Client: How does a nanobody grip a helical surface where greasy side chains sit among acids and bases? My target is RNA polymerase subunit sigma-70 from Sellimonas intestinalis.

Target: MDKKILEDYIDACEFIKETEAEIKKLEMKKRFVQDKVRGSNPDWPYEERSFSLGGSVETAADAFTLAREKRILEEQRKVASDLKLGVEEWMKEIPFRMQRIIRYKFFNRLSWEEVAMLMGQKCTAGSVRMEYQRFMEEN

Starting nanobody: QVQLVESGGGLVQVGGSLRLSCVVSGSTFLVVLEGWYRQAPGKRREMVADIFRDGDAFYAGSVKGRFTISRDNAKKTSYLQMNNVKPEDTGVYYCRLLKSGSYWGQGTQVTVSS

Modelled complex:
């Protein structure tokens, strides 16, 4: 079992956050679709914007982008769920102490300071982080 | 670690057809989507088509109905079938693999001539 599965899971979670942020930006941008004075043909060469005199408009490009980002997010979540199952299987093959560190840090999303407090006396944020880093480098 | 190799580009007449291929190599394949992008001179790289693990596909409006994306999982290959090509389809076509980040091929030139 390859430790890369954990690295892939961590990266997948970061990309989910990025996609969620992009969706929030797009959802805050609201527009009304309005027929142009110059024409009503959707193939109209005026490509950048529609406007409304009393509200927001959503361009066809913005609507497509939002739908695509939402579909990507859905798939990213499925992939992250699959990766997490693989991480659980991989963790069965590693020392129990390291399993605890990984669960606290990456599943429970605690800071290294919080992980150190939970791992007990004589642990510092730096020492626990270095223990994890050495483990990942050597295994 | 992941490498993408495009092929199939070249010169094609307006109204003609061309099929692009993208072969994926690497030790592990955990993919959100595979896709094709293109870049015309003086323009930004734009999305052309995406295909997801379940075969669901998205197409840019400018190519919908003319282009088809597909995938052969056994060969680790995606295909972009370009039919009824237009002069505005000219550009460098890149395959993309979205995993925990984006991986890109080096691109293949498609030139549509009258």
């Amino acid at each position: 079992m390859d430790k890369k599965i954990l690295e892939d899971y961590i990266d997948a979670c970061e990309f989910i956050k990025e996609t969620e942020a992009e969706i929030k930006k797009l959802e805050m941008k609201k527009r009304f679709v309005q027929d142009k004075v110059r024409g009503s043909n959707p193939d109209w060469p005026y490509e950048e914007r529609s406007f409304s005199l009393g509200g927001s408009v959503e361009t066809a490009a913005d609507a497509f982008t939002l739908a695509r980002e939402k579909r990507i997010l859905e798939e990213q979540r499925k992939v992250a769920s699959d990766l997490k199952l693989g991480v659980e299987e991989w963790m069965k093959e590693i020392p129990f102490r390291m399993q605890r560190i990984i669960r606290y840090k990456f599943f429970n999303r605690l800071s290294w300071e919080e992980v150190a407090m939970l791992m007990g006396q004589k642990c510092t944020a730096g020492s626990v982080r270095m223990e994890y880093q050495r483990f990942m480098e050597e295994n | 670690q992941v490498q993408l190799v495009e092929s199939g580009g070249g010169l094609v007449q307006v109204g003609g057809s061309l099929r692009l291929s993208c072969v994926v190599s690497g030790s592990t394949f955990l993919v959100v989507l595979e896709g094709w992008y293109r870049q015309a001179p003086g323009k930004r790289r734009e999305m052309v088509a995406d295909i997801f693990r379940d075969g669901d596909a998205f197409y840019a409006g400018s190519v919908k109905g003319r282009f088809t994306i597909s995938r052969d999982n056994a060969k680790k290959t995606s295909y972009l079938q370009m039919n009824n090509v237009k002069p505005e389809d000219t550009g460098v076509y890149y395959c993309r693999l979205l995993k925990s980040g984006s991986y890109w091929g080096q691109g293949t030139q498609v030139t549509v001539s009258s």

Consultant: It has to cover the greasy patches without stranding charges. Every structure and binding verdict here is computed, not measured. Numbering is sequential along each chain, not an antibody scheme.

Initially, binder F52 and F58 in CDR2 lie along the target stretch from F64 to E75, while binder D50, D54 and D56 pair with its arginines.

Client: Does V31I+D54Q push affinity up or down?

Consultant: Up, by prediction, so this becomes the running best. In CDR1, I31 only grazes target V79, as valine did. Q54 gives up a salt bridge to target R71 and just brushes R71 and K78. That bridge seems dispensable, but the contacts don't explain the gain.

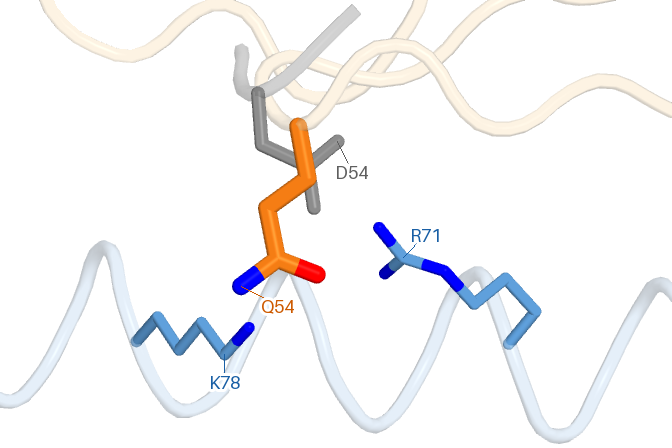
D54Q near target R71 and K78, with the old side chain gray, the new one orange and target residues blue. The close-ups each come from a single predicted structure, whose polar contacts are dashed; the text counts only contacts that most of the models share.

Client: Is L30N+V32I harmful or helpful to the complex?

Consultant: Neither; it is predicted to be roughly neutral and isn't kept. In CDR1, polar N30 rests on target V79 and L83 just as leucine did. The larger I32 adds target V79 to E75 and Q76, without net benefit.

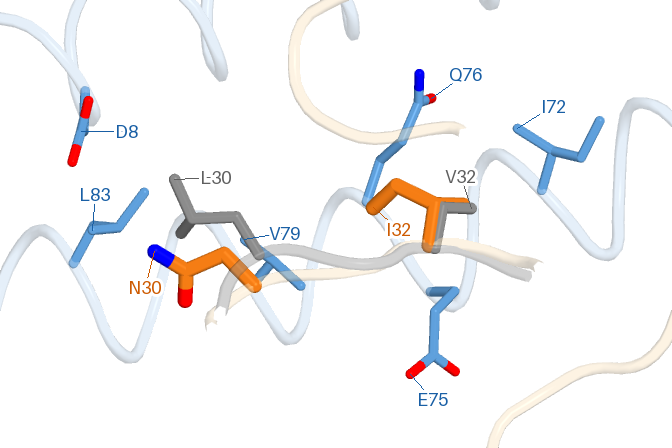
V32I and L30N with target I72, E75, Q76, V79 and L83.

Client: Tag L33V+R53Y+Y59S+L98P as better, worse or tie.

Consultant: Far worse, with no reliable docking predicted. Binder L33 leaned on target I72 and R53 paired with target E75 and D82, while Y59 and L98 were peripheral. Shortening L33, removing that charge or kinking CDR3 with proline could each contribute.

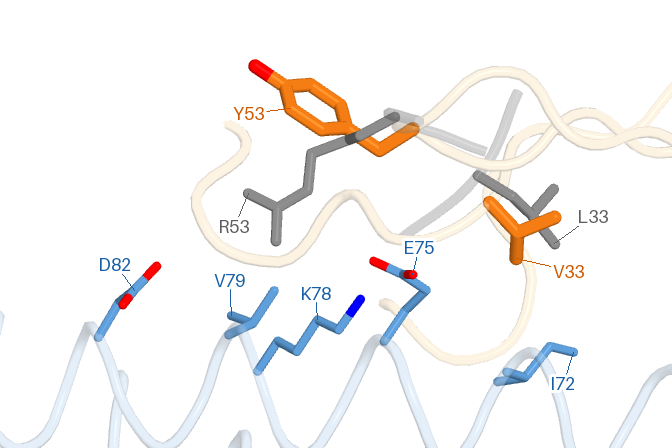
R53Y and L33V with target I72, E75 and D82.

Client: What happens to binding with L33W+R53E+F58V+Y59F?

Consultant: It gets far weaker in the prediction, and the binder finds no convincing position. Valine probably cannot replace F58's broad cover of target F64, A67, R68 and R71, and W33 may crowd target I72. The charge reversal at 53 and the swap at 59 can't be judged separately.

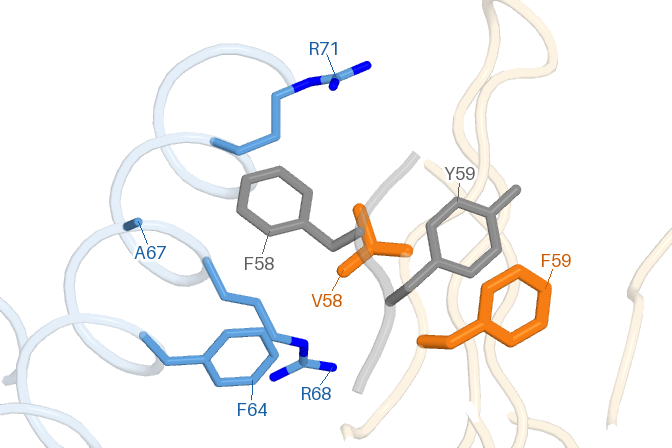
F58V and Y59F with target F64, A67, R68 and R71.

Client: True or false: relative to the running best, F52E+S100W would favor binding.

Consultant: False; it is predicted to disfavor binding heavily, leaving no dependable complex. Binder F52 lay across target R71, I72 and E75, where glutamate would put charge beside grease and another acid. In CDR3, tryptophan may also be too bulky for serine's spot against target F15.

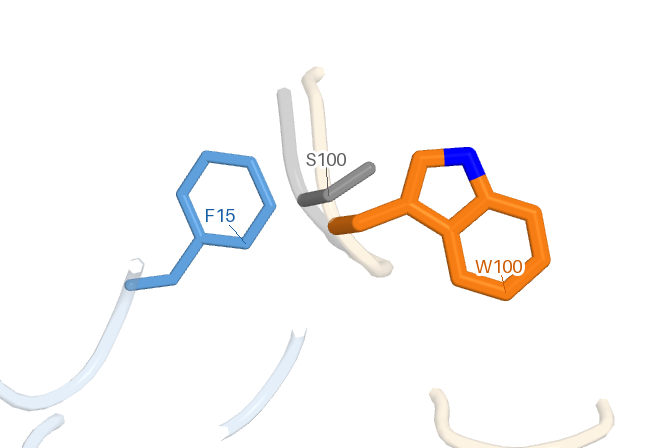
S100W near target F15, laid onto the earlier design's pose.

Client: Does L30D+I31V+V32L+D56T leave affinity intact?

Consultant: Yes, predicted affinity is about the same, but the binder docks differently. CDR1 leaves the region around target V79: D30 and V31 skim target F15, and L32 meets A12 and F15. T56 trades the bridge to target R71 for hydrogen bonds to D8 and contact with I5 and L83. The running best stays.

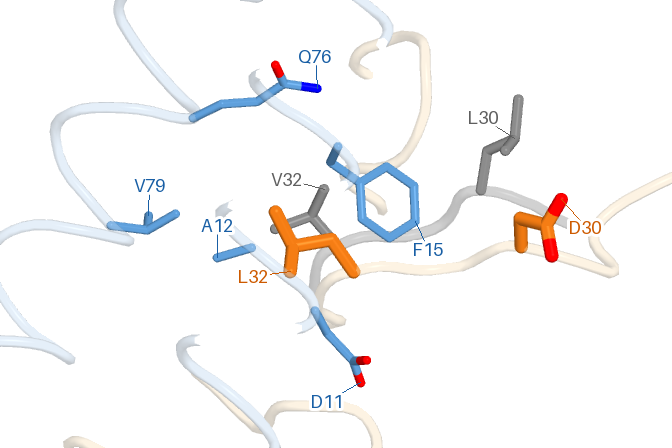
V32L and L30D with target A12, F15, Q76 and V79, the old binder laid onto the new pose.

Client: Would F52S+R53F send affinity up or down?

Consultant: Far down, by prediction, with no trustworthy binding mode. Serine is probably too small to cover target I72, and F53 cannot form salt bridges to target E75 and D82. A ring next door apparently doesn't replace the one at 52.

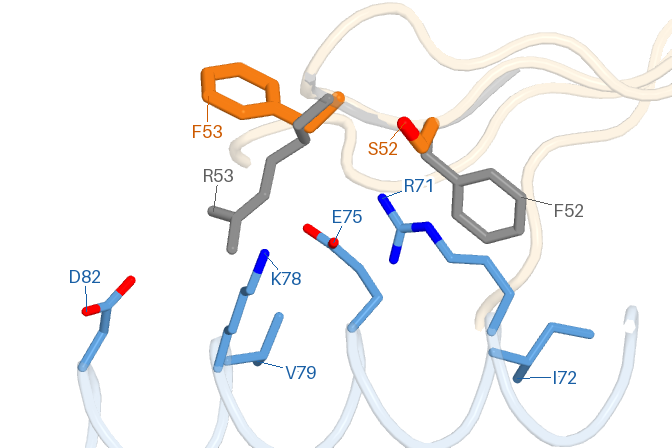
R53F and F52S with target R71, I72, E75 and D82, laid onto the earlier design's pose.

Client: Is L30Y+L33I+F58Y+S100E helpful or harmful?

Consultant: Very harmful in the model, which cannot place this mutant with confidence. The swaps disturb contacts with target V79 and L83, I72, the F64 patch and F15, respectively. Y58's hydroxyl or E100's charge might fit poorly, but neither is isolated.

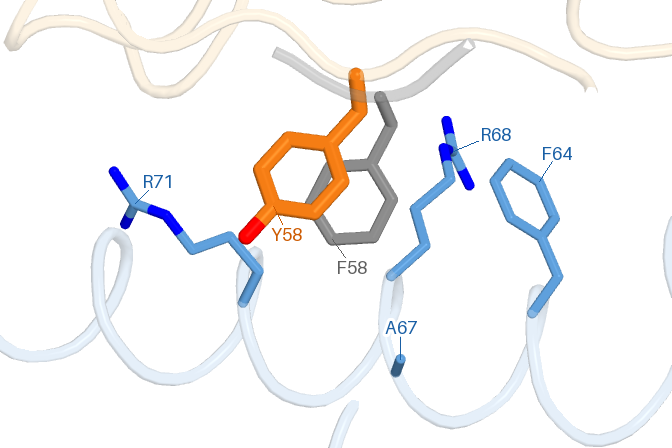
F58Y with target F64, A67, R68 and R71.

Client: Better, worse or tie for L30F+L33Y?

Consultant: Far worse; no credible complex is predicted. Two CDR1 leucines, one on target V79 and L83 and one on I72, become rings. Position 30 has accepted other shapes, so I suspect crowding at 33.

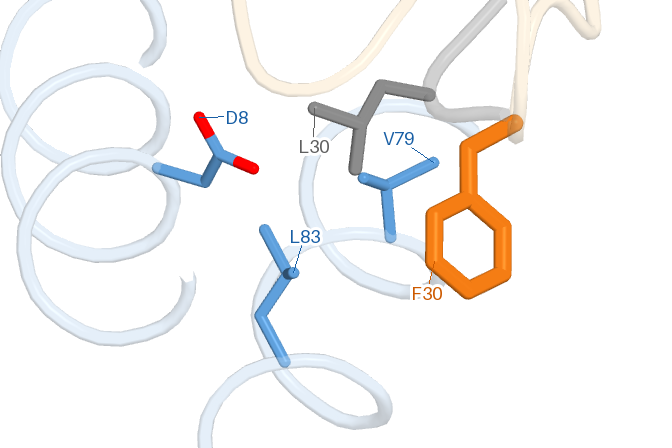
L30F with target D8, V79 and L83.

Client: What if we go with V32F+F52D+R53F+D56Q?

Consultant: Predicted binding gets far weaker, and the docking becomes uncertain. The mutant removes the ring over target I72 and the partners that bridged target R71, E75 and D82. It also adds bulk against target Q76, so no single cause stands out.

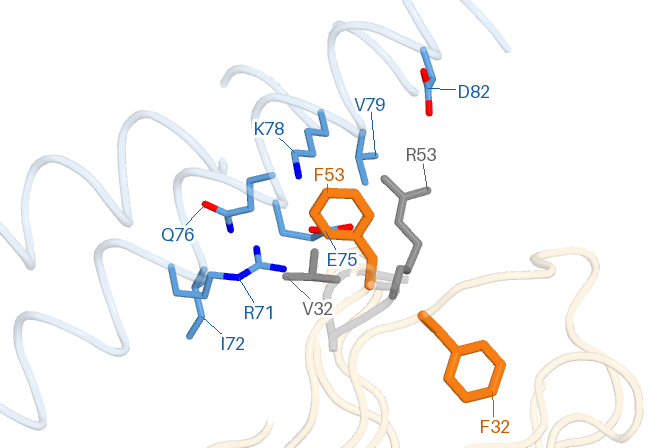
V32F and R53F with target E75, Q76 and D82, laid onto the earlier design's pose.

Client: True or false: F29T+I31V+E34M+G101R would favor binding.

Consultant: False; predicted binding is about unchanged, so nothing is kept. Binder positions 29 and 34 make no lasting target contact either way, and V31 remains marginal. R101 reaches target F15, but binder S100 shifts from F15 to D8 and R53 loses target E75. Gains and losses may cancel.

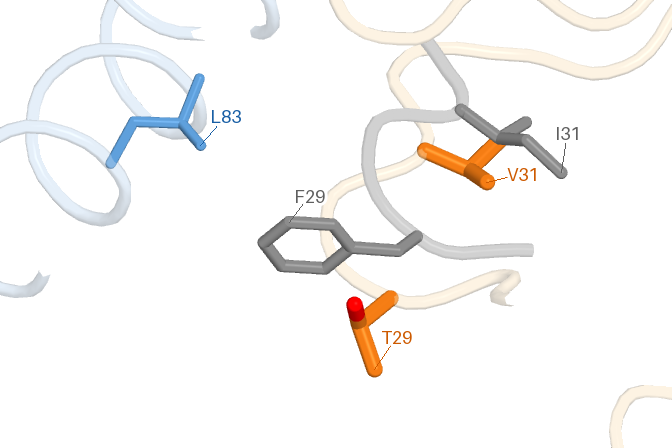
I31V and F29T with target L83.

Client: Does affinity survive I31L+L33I+Y59M+R96K?

Consultant: No, predicted affinity drops. L31 settles on target V79, I33 adds target E75 to I72, and M59 stays peripheral. K96 no longer sits close to the like charge of target R68. However, binder L30 loses target V79 and L83, and V32 loses E75, so a shifted CDR1 may outweigh the gains.

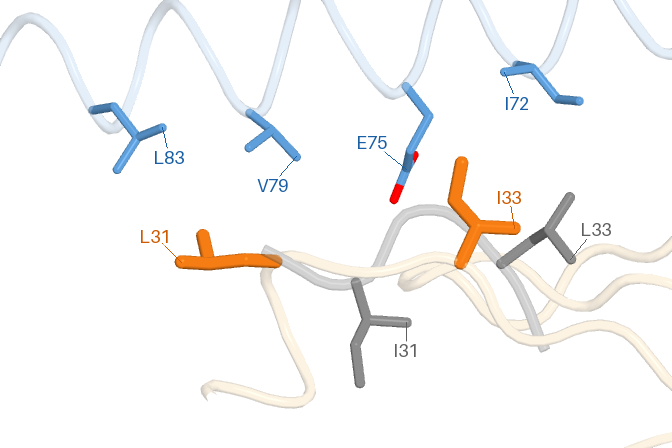
I31L and L33I with target I72, E75, V79 and L83.

Client: Your opinion on L30Y+R53E+R96Y+G101R: affinity up or down?

Consultant: Up, in the prediction, making this the running best. Y30 keeps target L83 and exchanges V79 for I5 and D82, spanning two helical stretches. Y96 makes no lasting contact but removes a positive charge near target R68. E53 gives up both salt bridges, so those evidently aren't essential. R101 brushes target F15, while binder V32 gains target V79 and S100 moves from F15 to D8 and A12.

Y30's reach and reduced repulsion are plausible reasons, though neither is isolated. L30Y and R53E each appeared in a much poorer mutant, so accompanying swaps matter.

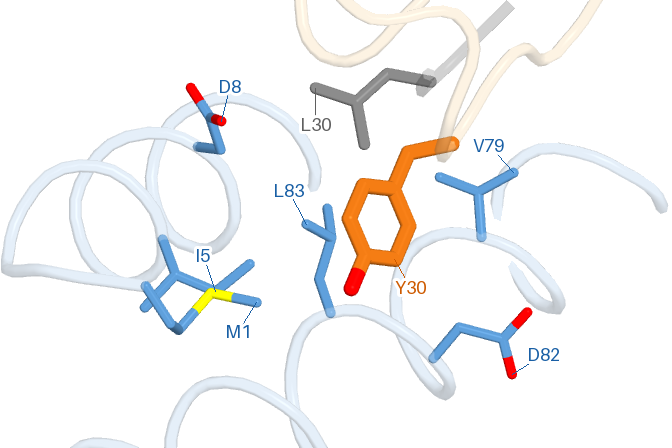
L30Y with target I5, V79, D82 and L83.

Client: Does Y30W+D50E+F52Q+F58M harm or help?

Consultant: It is predicted to harm greatly, leaving no reliable arrangement. Both CDR2 rings lying along the target helix are gone. The longer E50 may misalign the bridge to target R68, and W30 may not fit tyrosine's place by target L83.

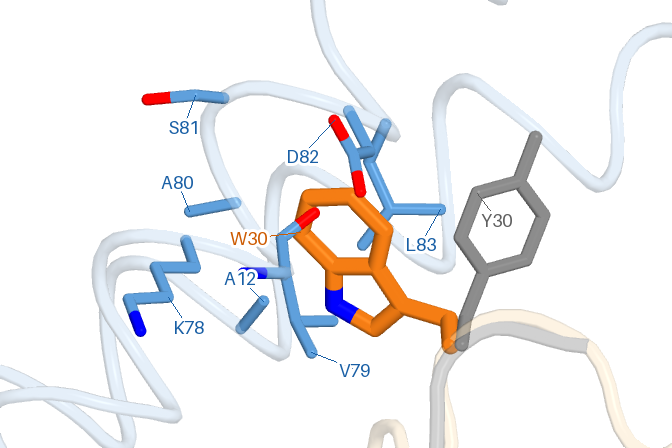
Y30W with target V79, D82 and L83, laid onto the earlier design's pose.

Client: Which tag suits D56E+F58M+R101E+S102M: better, worse or tie?

Consultant: Worse, as modelled. E56 still bridges target R71, E101 rests on target F15, M102 only skims it, and binder Y96 gains a hydrogen bond to target R68. M58 keeps target F64, R68 and R71 but loses A67. A flexible chain may cover this patch less well than a flat ring.

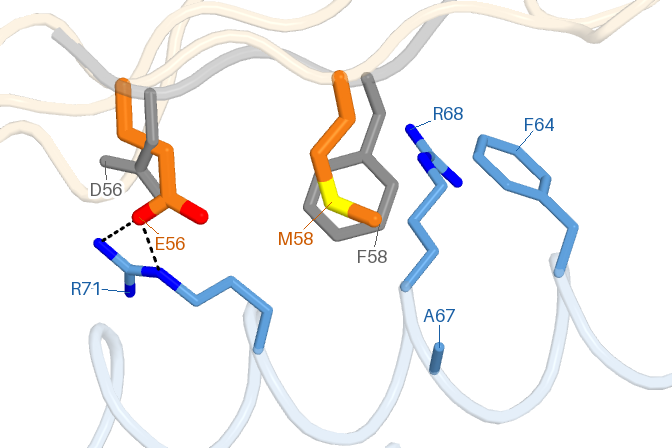
F58M and D56E with target F64, A67, R68 and R71.

Client: What happens to binding with F52Y+D56Q?

Consultant: It is predicted to weaken. Y52 keeps target E75 but loses R71 and I72, neutral Q56 drops the bridge to R71, and binder F58 slips off target A67. The hydroxyl, the lost charge or both may loosen CDR2.

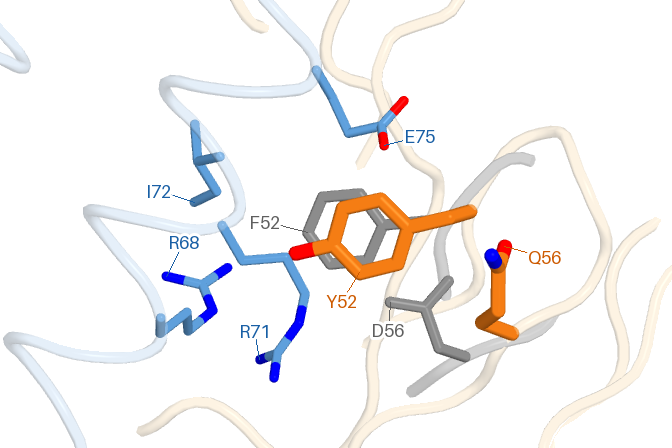
F52Y and D56Q with target R68, R71, I72 and E75.

Client: Which design comes out best overall?

Consultant: The one carrying V31I+D54Q and L30Y+R53E+R96Y+G101R. Its modelled interface is confident, and it is predicted to bind far better than the start.

Final nanobody: QVQLVESGGGLVQVGGSLRLSCVVSGSTFYIVLEGWYRQAPGKRREMVADIFEQGDAFYAGSVKGRFTISRDNAKKTSYLQMNNVKPEDTGVYYCYLLKSRSYWGQGTQVTVSS

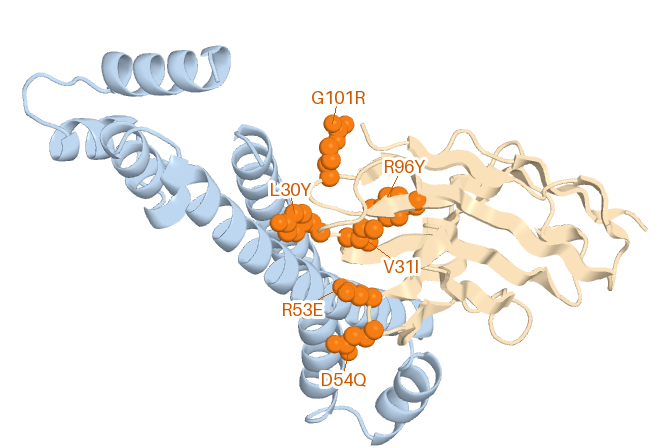
The whole final complex, target pale blue and binder pale orange, with side chains that differ from the start as orange spheres.

Client: So what does this target want from a binder?

Consultant: The predictions favor phenylalanines at binder 52 and 58 along the target's F64 to E75 stretch, and leucine at 33 against target I72. Every mutant altering one of these fares worse, though always alongside other swaps.

They also favor acids at 50 and 56 for target R68 and R71, with framework Y37 hydrogen bonding to R68 and M47 covering F64 and R68. Around that core, Y30 reaches target I5 and L83, V32 meets Q76 and V79, L98 covers F15, and a small S100 fits by D8 and A12.

Avoid small or polar replacements for the two rings, bulk at 33 and, more tentatively, positive charge near target R68. The salt bridges at binder 53 and 54 appear expendable.